User: An exposed phenylalanine, flanked by acidic residues on a helix, marks this site on a peptidase A1 domain-containing protein from Agaricomycetes. How does a 63-residue minibinder sit there?

Target: MTFKLGRVVRTVTVLGVLYASASDAAAPTLKVPLTSKLAPNFAGFYNSSAPLTNAALKVVTSVQTGDDQTFSDILIDTGSAILWVGGQEKYIPGNYTHEINQTFSVGYGTGGVSGTAYVDRVTIGTATVDSQIIGDANYTDGFTLVEPLNGIIGLGPVGSNYGEVSGFNTTPTFVQNLYTEGKISHMIFGIYITSLSESGIPEGTGEITFGGVDQSRLSGDITWLPQNEPLDFHWEFNASTLSWGDKLLVTGPIYSRTDTGVLPIAIPSEAFFDILDDVPGTNVDSSSALEGCLIFPSNATANSLPPLEIGIGNLNFSIPASSYIVPPTLYSALNITADNMTHTFIAPGGFGAFDLGQKFLENAYSAYDMENHMIGFALLA

Starting binder: MTEEEREKFYQKRYEEEVNNLIDYFKKRLKEKDDDENIDIYKKLLIIALRRIKKRYIPYIKKL

Co-folded model of the target and the binder:
Amino acid sequence: MTFKLGRVVRTVTVLGVLYASASDAAAPTLKVPLTSKLAPNFAGFYNSSAPLTNAALKVVTSVQTGDDQTFSDILIDTGSAILWVGGQEKYIPGNYTHEINQTFSVGYGTGGVSGTAYVDRVTIGTATVDSQIIGDANYTDGFTLVEPLNGIIGLGPVGSNYGEVSGFNTTPTFVQNLYTEGKISHMIFGIYITSLSESGIPEGTGEITFGGVDQSRLSGDITWLPQNEPLDFHWEFNASTLSWGDKLLVTGPIYSRTDTGVLPIAIPSEAFFDILDDVPGTNVDSSSALEGCLIFPSNATANSLPPLEIGIGNLNFSIPASSYIVPPTLYSALNITADNMTHTFIAPGGFGAFDLGQKFLENAYSAYDMENHMIGFALLA
Amino acid sequence: MTEEEREKFYQKRYEEEVNNLIDYFKKRLKEKDDDENIDIYKKLLIIALRRIKKRYIPYIKKL
Repeated sequence: MTFKLGRVVRTVTVLGVLYASASDAAAPTLKVPLTSKLAPNFAGFYNSSAPLTNAALKVVTSVQTGDDQTFSDILIDTGSAILWVGGQEKYIPGNYTHEINQTFSVGYGTGGVSGTAYVDRVTIGTATVDSQIIGDANYTDGFTLVEPLNGIIGLGPVGSNYGEVSGFNTTPTFVQNLYTEGKISHMIFGIYITSLSESGIPEGTGEITFGGVDQSRLSGDITWLPQNEPLDFHWEFNASTLSWGDKLLVTGPIYSRTDTGVLPIAIPSEAFFDILDDVPGTNVDSSSALEGCLIFPSNATANSLPPLEIGIGNLNFSIPASSYIVPPTLYSALNITADNMTHTFIAPGGFGAFDLGQKFLENAYSAYDMENHMIGFALLA
Repeated sequence: MTEEEREKFYQKRYEEEVNNLIDYFKKRLKEKDDDENIDIYKKLLIIALRRIKKRYIPYIKKL
């Protein structure tokens, strides 16, 4: 089998698999519930140099190690590739634990974690890996050890963990181990994220699906795109367009990645400037958890602001103003001082680049094919 | 890629993204006659550069 990327020519030699999808619907899947959750407001945010991304609104689940030690408030993060626990509760090695006398150390944009690495049995939802390398946190920096962050599940490409566990180049991720241990037939996972209501209560239950996608969440088929090379650099792909209402701001290829570990929709900086100039009186946040995000004047409301229109493959994701505007009930958790302005989750990205965080991902089903190096999107049912 | 080739590749890519962004901001500042927005643009550049850096932290050890 030869698989090539370049000059937009791909060669896939396995029977018609150019649009390989979860069409193998008979394959077993394993499901993990996700909760979107406000972090408690705490002094660590305001008294530290740590960036505020992910600190106030998080997508979390529980992780069980060994027989019955359970860690709640474990963040899912498609932007990294280490599984670690012990941020709040001490990890206790047990009967399924294998000591490997290694350490781990992970840097995030907002801080870092280090500690002892073990191999243990790990269960997340209905998914069990018998031999998973995990980190037991001894130190965190830029994260508060106070509620709610208790660990991170890295769902990124495996190459992003290069050198993070001593004694290894890379270490197998949870999804890879599910496949290697025969628990799933395909190294694919799907992510469905719900938003919080304006009162801070989850709008239902989100979900990771391991081994395939959850067809019940899809409106139509998954549109699969090749992951950009190099394959160890984030879940990167090319988006097609960005429009502000009916005004086309950027045409592709638009260098893009998904990252469940970050909150805002970071749009190409050139488009950010165009939106900033389009609405007189617009400013940027300089002091809250949403530093850099657009702030519109008070007369700009959900009824008057146009949607962001994000083209990916042949799909268009329309993000209405009601979705990208920050509801006032979240201001305290985000350290926003009420000012009669319209605060948003729209952030500046790179030049010609998206960083598609949680506020985008709650409007799209996303899927990640680790075997074929593809990233998929669908409209939500 | 070898470890050394990998880091050199990401260092070059990071520098290109930074330079492209800086060049674009300089272009936008030259086109603006409105001194009221200059401080906003400077703040935006700093924030955007920080976001680029975060993207490369796992890949460039000295960052």

Advisor: The structures are predicted, and every verdict on binding is computed from them rather than measured. That phenylalanine, the target's Phe273, meets both binder helices, while binder Arg28, Lys32 and Tyr41 engage the nearby Asp277. The early turns of the binder's first helix lie along a target loop bearing Pro230 and Phe233. Each design is compared with the parent sequence, meaning the best one so far.

User: Is R13S+K32E+R50K expected to enhance or reduce affinity?

Advisor: It is expected to reduce it greatly. Binder Ser13 loses arginine's salt bridge to target Glu236 and its contact with Phe233, and Glu32 gives up the bridge to target Asp277. Lys50 still pairs with target Glu291, but the binder shifts. Losing positive charge against an acidic surface is a plausible cause, though no single mutation can be blamed.

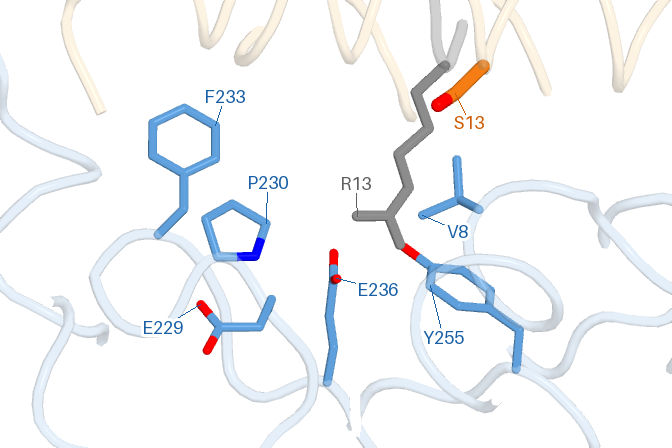
R13S near target Phe233 and Glu236, with the old side chain gray, the new one orange and target residues blue. In every panel, a dashed line is a polar contact in that particular model; the description keeps to bonds found in a majority of the models.

User: Is Y24D an improvement or a regression over the parent sequence?

Advisor: Neither; it is predicted to perform on par. Tyr24, on the binder's first helix, rests against target Glu270, Phe273 and Phe351, whereas aspartate reaches only Phe351. New contacts from binder Arg28 and Ile40 may compensate. A tie leaves the parent sequence in place.

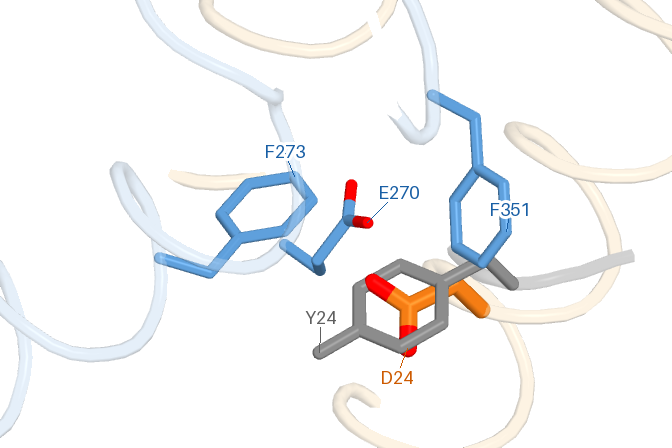
Y24D beside target Glu270, Phe273 and Phe351.

User: Is the R28H design a stronger binder than the parent sequence?

Advisor: No, it is predicted to be weaker. Binder Arg28 forms salt bridges with target Asp274 and Asp277. Histidine still touches target Phe273 but offers only a hydrogen bond to Asp277, suggesting that this acidic patch prefers a long, charged side chain.

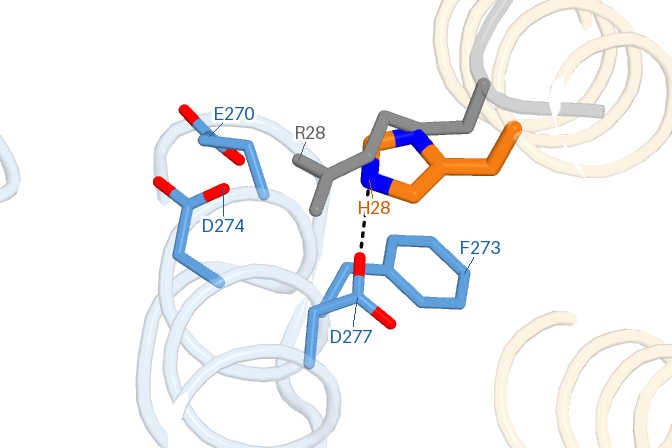
R28H with target Phe273, Asp274 and Asp277.

User: True or false: R6F+F9M+Y10V weakens binding.

Advisor: False; predicted binding barely shifts. Early in the binder's first helix, polar links to target Gly159 and Asp232 disappear. However, Phe6 lies against target Tyr162 and Phe233, Met9 keeps target Pro230, and Val10 keeps Phe233. Nonpolar contact may make up for the lost bonds.

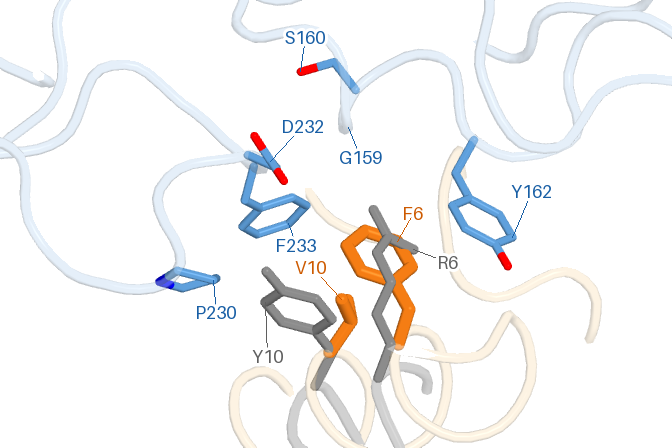
R6F and Y10V among target Tyr162, Pro230, Asp232 and Phe233.

User: Does Y41F+K43N+R55E make this a weaker binder?

Advisor: Yes, a far weaker one in the predictions. On the binder's second helix, Phe41 lacks the hydroxyl that bonds to target Asp277 and loses Leu276 too, while Asn43 lets go of target Ser286. Glu55 gains a salt bridge to target Arg257 but sits near the target's Asp259 and Asp355. Both that repulsion and the lost contacts could contribute.

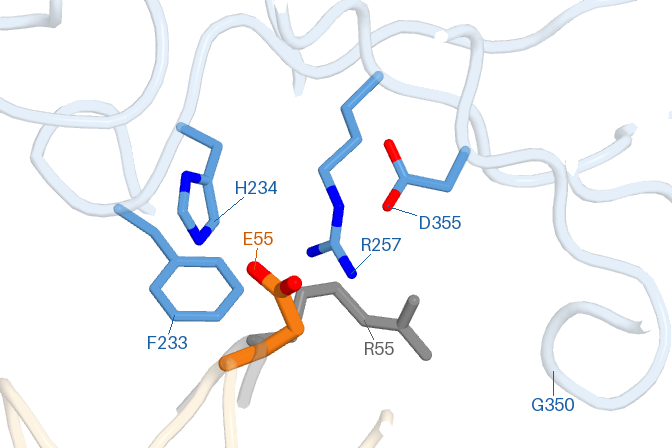
R55E near target His234, Arg257 and Asp355.

User: Can you tell me whether L44V damages the interface?

Advisor: No, it is predicted to benefit binding, and this design becomes the parent sequence. Position 44 on the binder's second helix faces a hydrophobic patch of target Phe272, Phe273 and Val284. Valine keeps these and adds Pro348, while binder Ile40 and Ile47 gain target Leu276 and Pro348, respectively. The smaller side chain may let the helix settle closer.

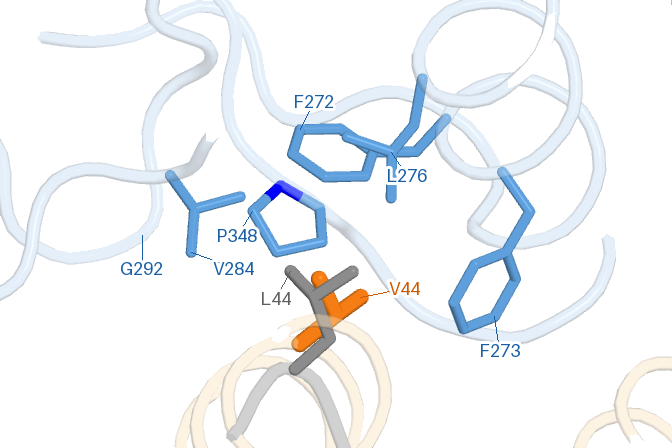
L44V among target Phe272, Phe273, Val284 and Pro348.

User: With L44V carried forward, is F9V+R28H+R51N expected to enhance or reduce affinity?

Advisor: It is expected to reduce it. Binder Val9 still touches target Pro230, and Asn51 keeps a hydrogen bond to the backbone of target Pro348 while losing Ala266. His28 again forfeits the salt bridges to target Asp274 and Asp277. It is the likeliest culprit, since R28H alone is also unfavorable, but the others may contribute.

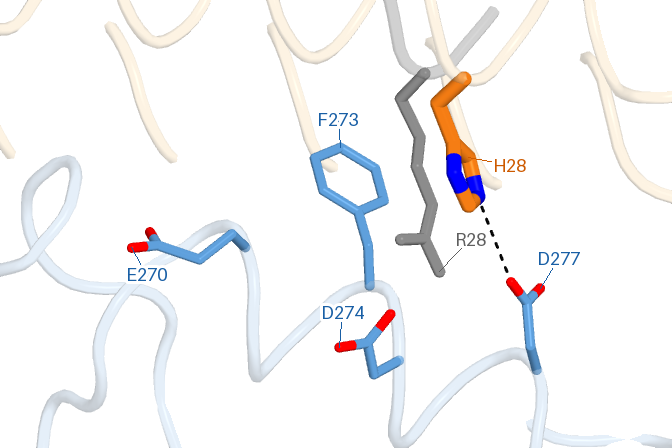
R28H facing target Phe273, Asp274 and Asp277.

User: For binding, is L29V an improvement or a regression?

Advisor: Neither; it is modelled as level with the parent sequence. Neither leucine nor valine at this position in the binder's first helix makes lasting contact with the target, which probably explains the tie.

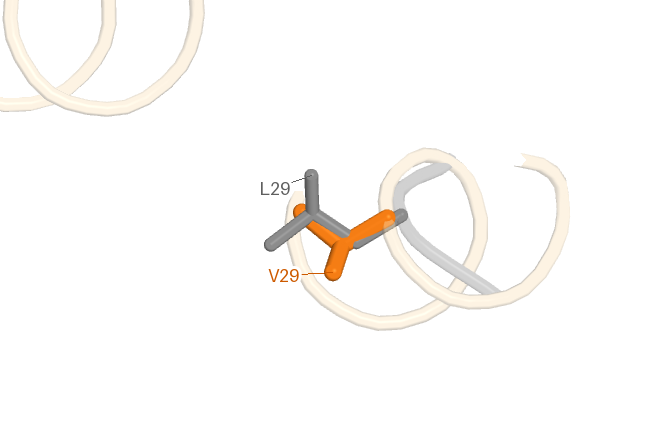
L29V, with no target residue close enough to be drawn.

User: Does the K30A design bind more strongly than the parent sequence?

Advisor: No, it is predicted to be equivalent. The binder's Lys30 has no stable partner on the target, and nor does alanine, so this particular positive charge appears dispensable.

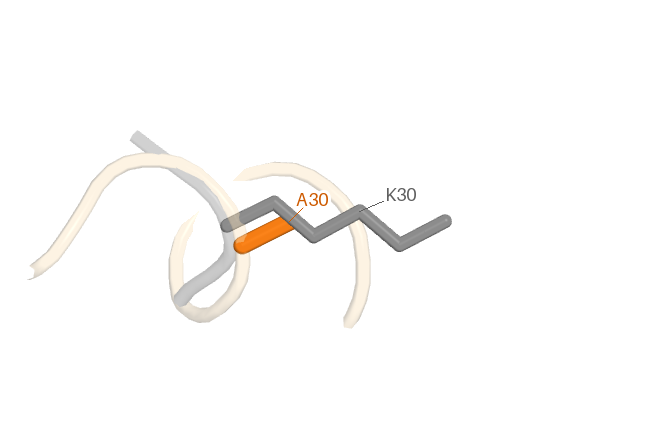
K30A, with no target residue near enough to show.

User: True or false: R13K+A48S+R51Q makes the binder weaker.

Advisor: False; computed binding hardly changes, although the binder repositions. Its Lys13 trades target Phe233 and Glu236 for Tyr255. On the second helix, Ser48 gains a hydrogen bond to target Ser269, and Gln51 exchanges target Ala266 and Pro348 for contact with Gly349 and a hydrogen bond to Asp355. Gains and losses may cancel.

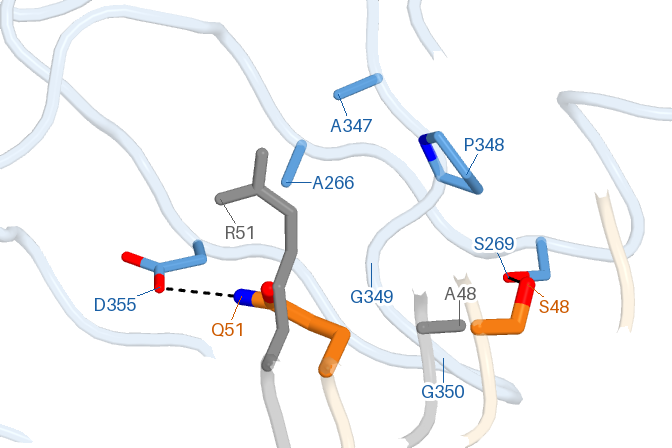
R51Q and A48S with target Ser269, Pro348, Gly349 and Asp355.

User: Does F25D+R55W+P58E weaken binding?

Advisor: Yes, the prediction is weaker. Binder Trp55 stays against target Arg257 but leaves Phe233 and His234 for Phe354 and Asp355, and the binder moves. Its positions 25 and 58 only graze the target before and after. Tryptophan's bulk or the added negative charge could be responsible; this design cannot separate them.

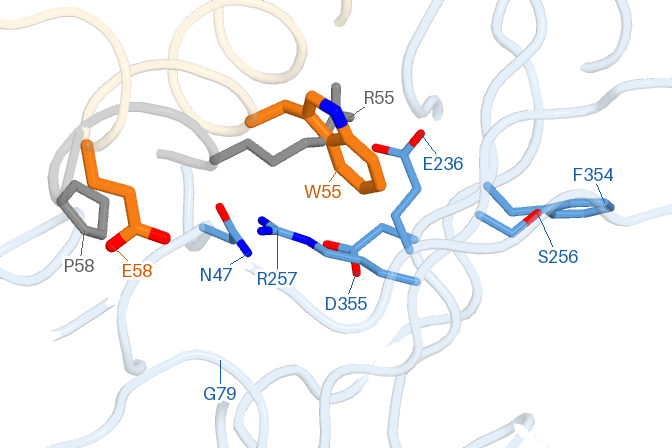
R55W and P58E near target Gly79, Arg257, Phe354 and Asp355.

User: Can you tell me whether Y10R harms the interface?

Advisor: Yes, binding is expected to suffer. Binder Tyr10 lies against target Pro230 and Phe233 and hydrogen-bonds to Asp232, while arginine retains only Phe233. Valine loses the same contacts without penalty in R6F+F9M+Y10V, so either its companion mutations compensate or a long, charged side chain suits this spot less than a nonpolar one.

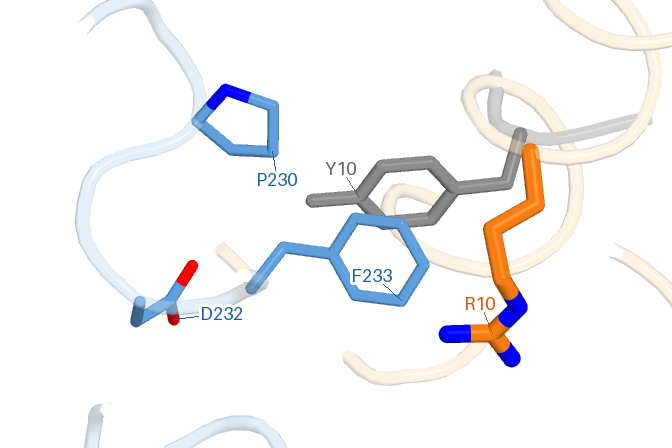
Y10R beside target Pro230, Asp232 and Phe233.

User: Is F9Y+N37R+I47V expected to raise or lower affinity?

Advisor: It is expected to raise it, so all three mutations join L44V in the parent sequence. Asn37, early in the binder's second helix, has no steady partner, but arginine forms a salt bridge with target Asp277 and hydrogen-bonds to Thr282 and the backbone of Leu276. Tyr9 keeps target Pro230, and Val47 keeps target Glu291, Gly292 and Pro348. Arg37 offers the most visible explanation, but no design isolates it.

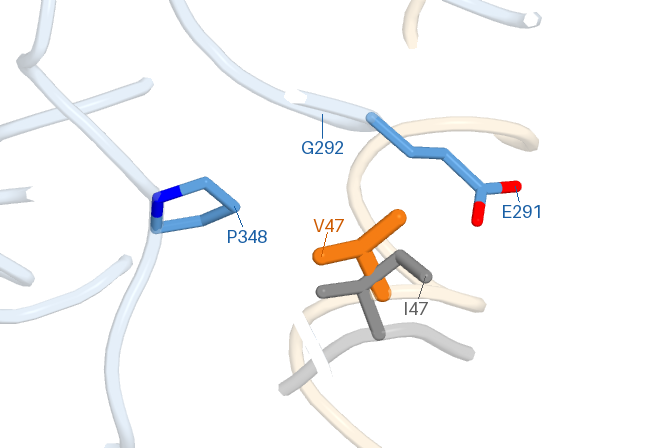
I47V against target Glu291, Gly292 and Pro348.

User: Is R51Q+I57S+P58D an improvement or a regression over that new parent sequence?

Advisor: Neither; predicted binding is on par, and the parent sequence stays. Binder Gln51 retains only target Gly349, losing Ala266, the hydrogen bonds to Asn54 and Pro348, and the salt bridge to Asp355. Ser57 loosens its touch on target Gly109, and the binder's loop residue Asp58 merely brushes the surface. The contacts do not explain why these losses cost so little.

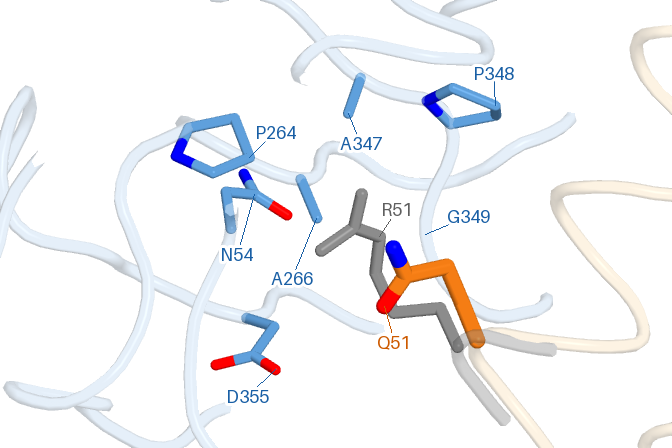
R51Q among target Asn54, Ala266, Pro348, Gly349 and Asp355.

User: Which design is best overall?

Advisor: The one carrying F9Y+N37R+L44V+I47V. It is predicted to bind far better than the start, and its interface is modelled with confidence.

Final binder: MTEEEREKYYQKRYEEEVNNLIDYFKKRLKEKDDDERIDIYKKVLIVALRRIKKRYIPYIKKL

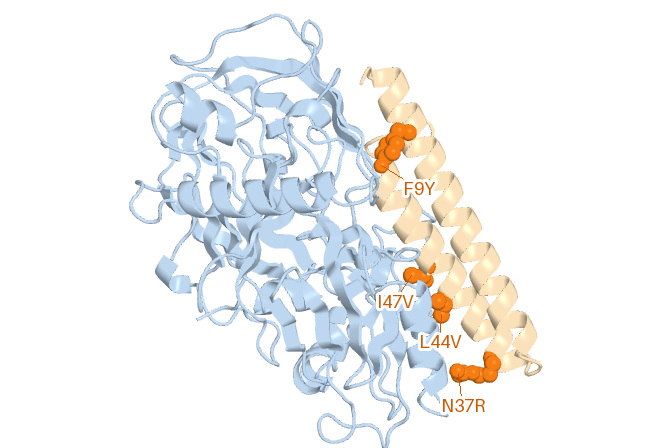
The whole final complex, with the target pale blue, the binder pale orange and the side chains changed by F9Y+N37R+L44V+I47V as orange spheres.

User: What does this target want from a binder?

Advisor: The predictions favor a compact hydrophobic center with positive charge at its edge. At binder position 44, valine is preferred to leucine against target Phe272, Phe273, Val284 and Pro348, the only gain traced to a single mutation. Binder Ile40, Tyr41 and Val47 surround it in the best design. The target's Asp274 and Asp277 favor arginine over histidine at binder position 28, and the binder's Lys32, Arg37 and Tyr41 hydroxyl also engage Asp277, although their value is inferred only from combined mutations. By target Pro230 and Phe233, binder position 10 suits tyrosine, or valine in the one combination tried, while position 9 accepts aromatic residues or methionine.

The predictions argue against histidine at binder position 28 and arginine at 10. Less certainly, they disfavor acids at 25 or 32 and glutamate or tryptophan at 55, which appear only in losing combinations. Binder positions 24, 29 and 30 tolerate the substitutions tried, and 51 accepts glutamine in two different combinations, so even a well-connected residue need not be essential to predicted binding.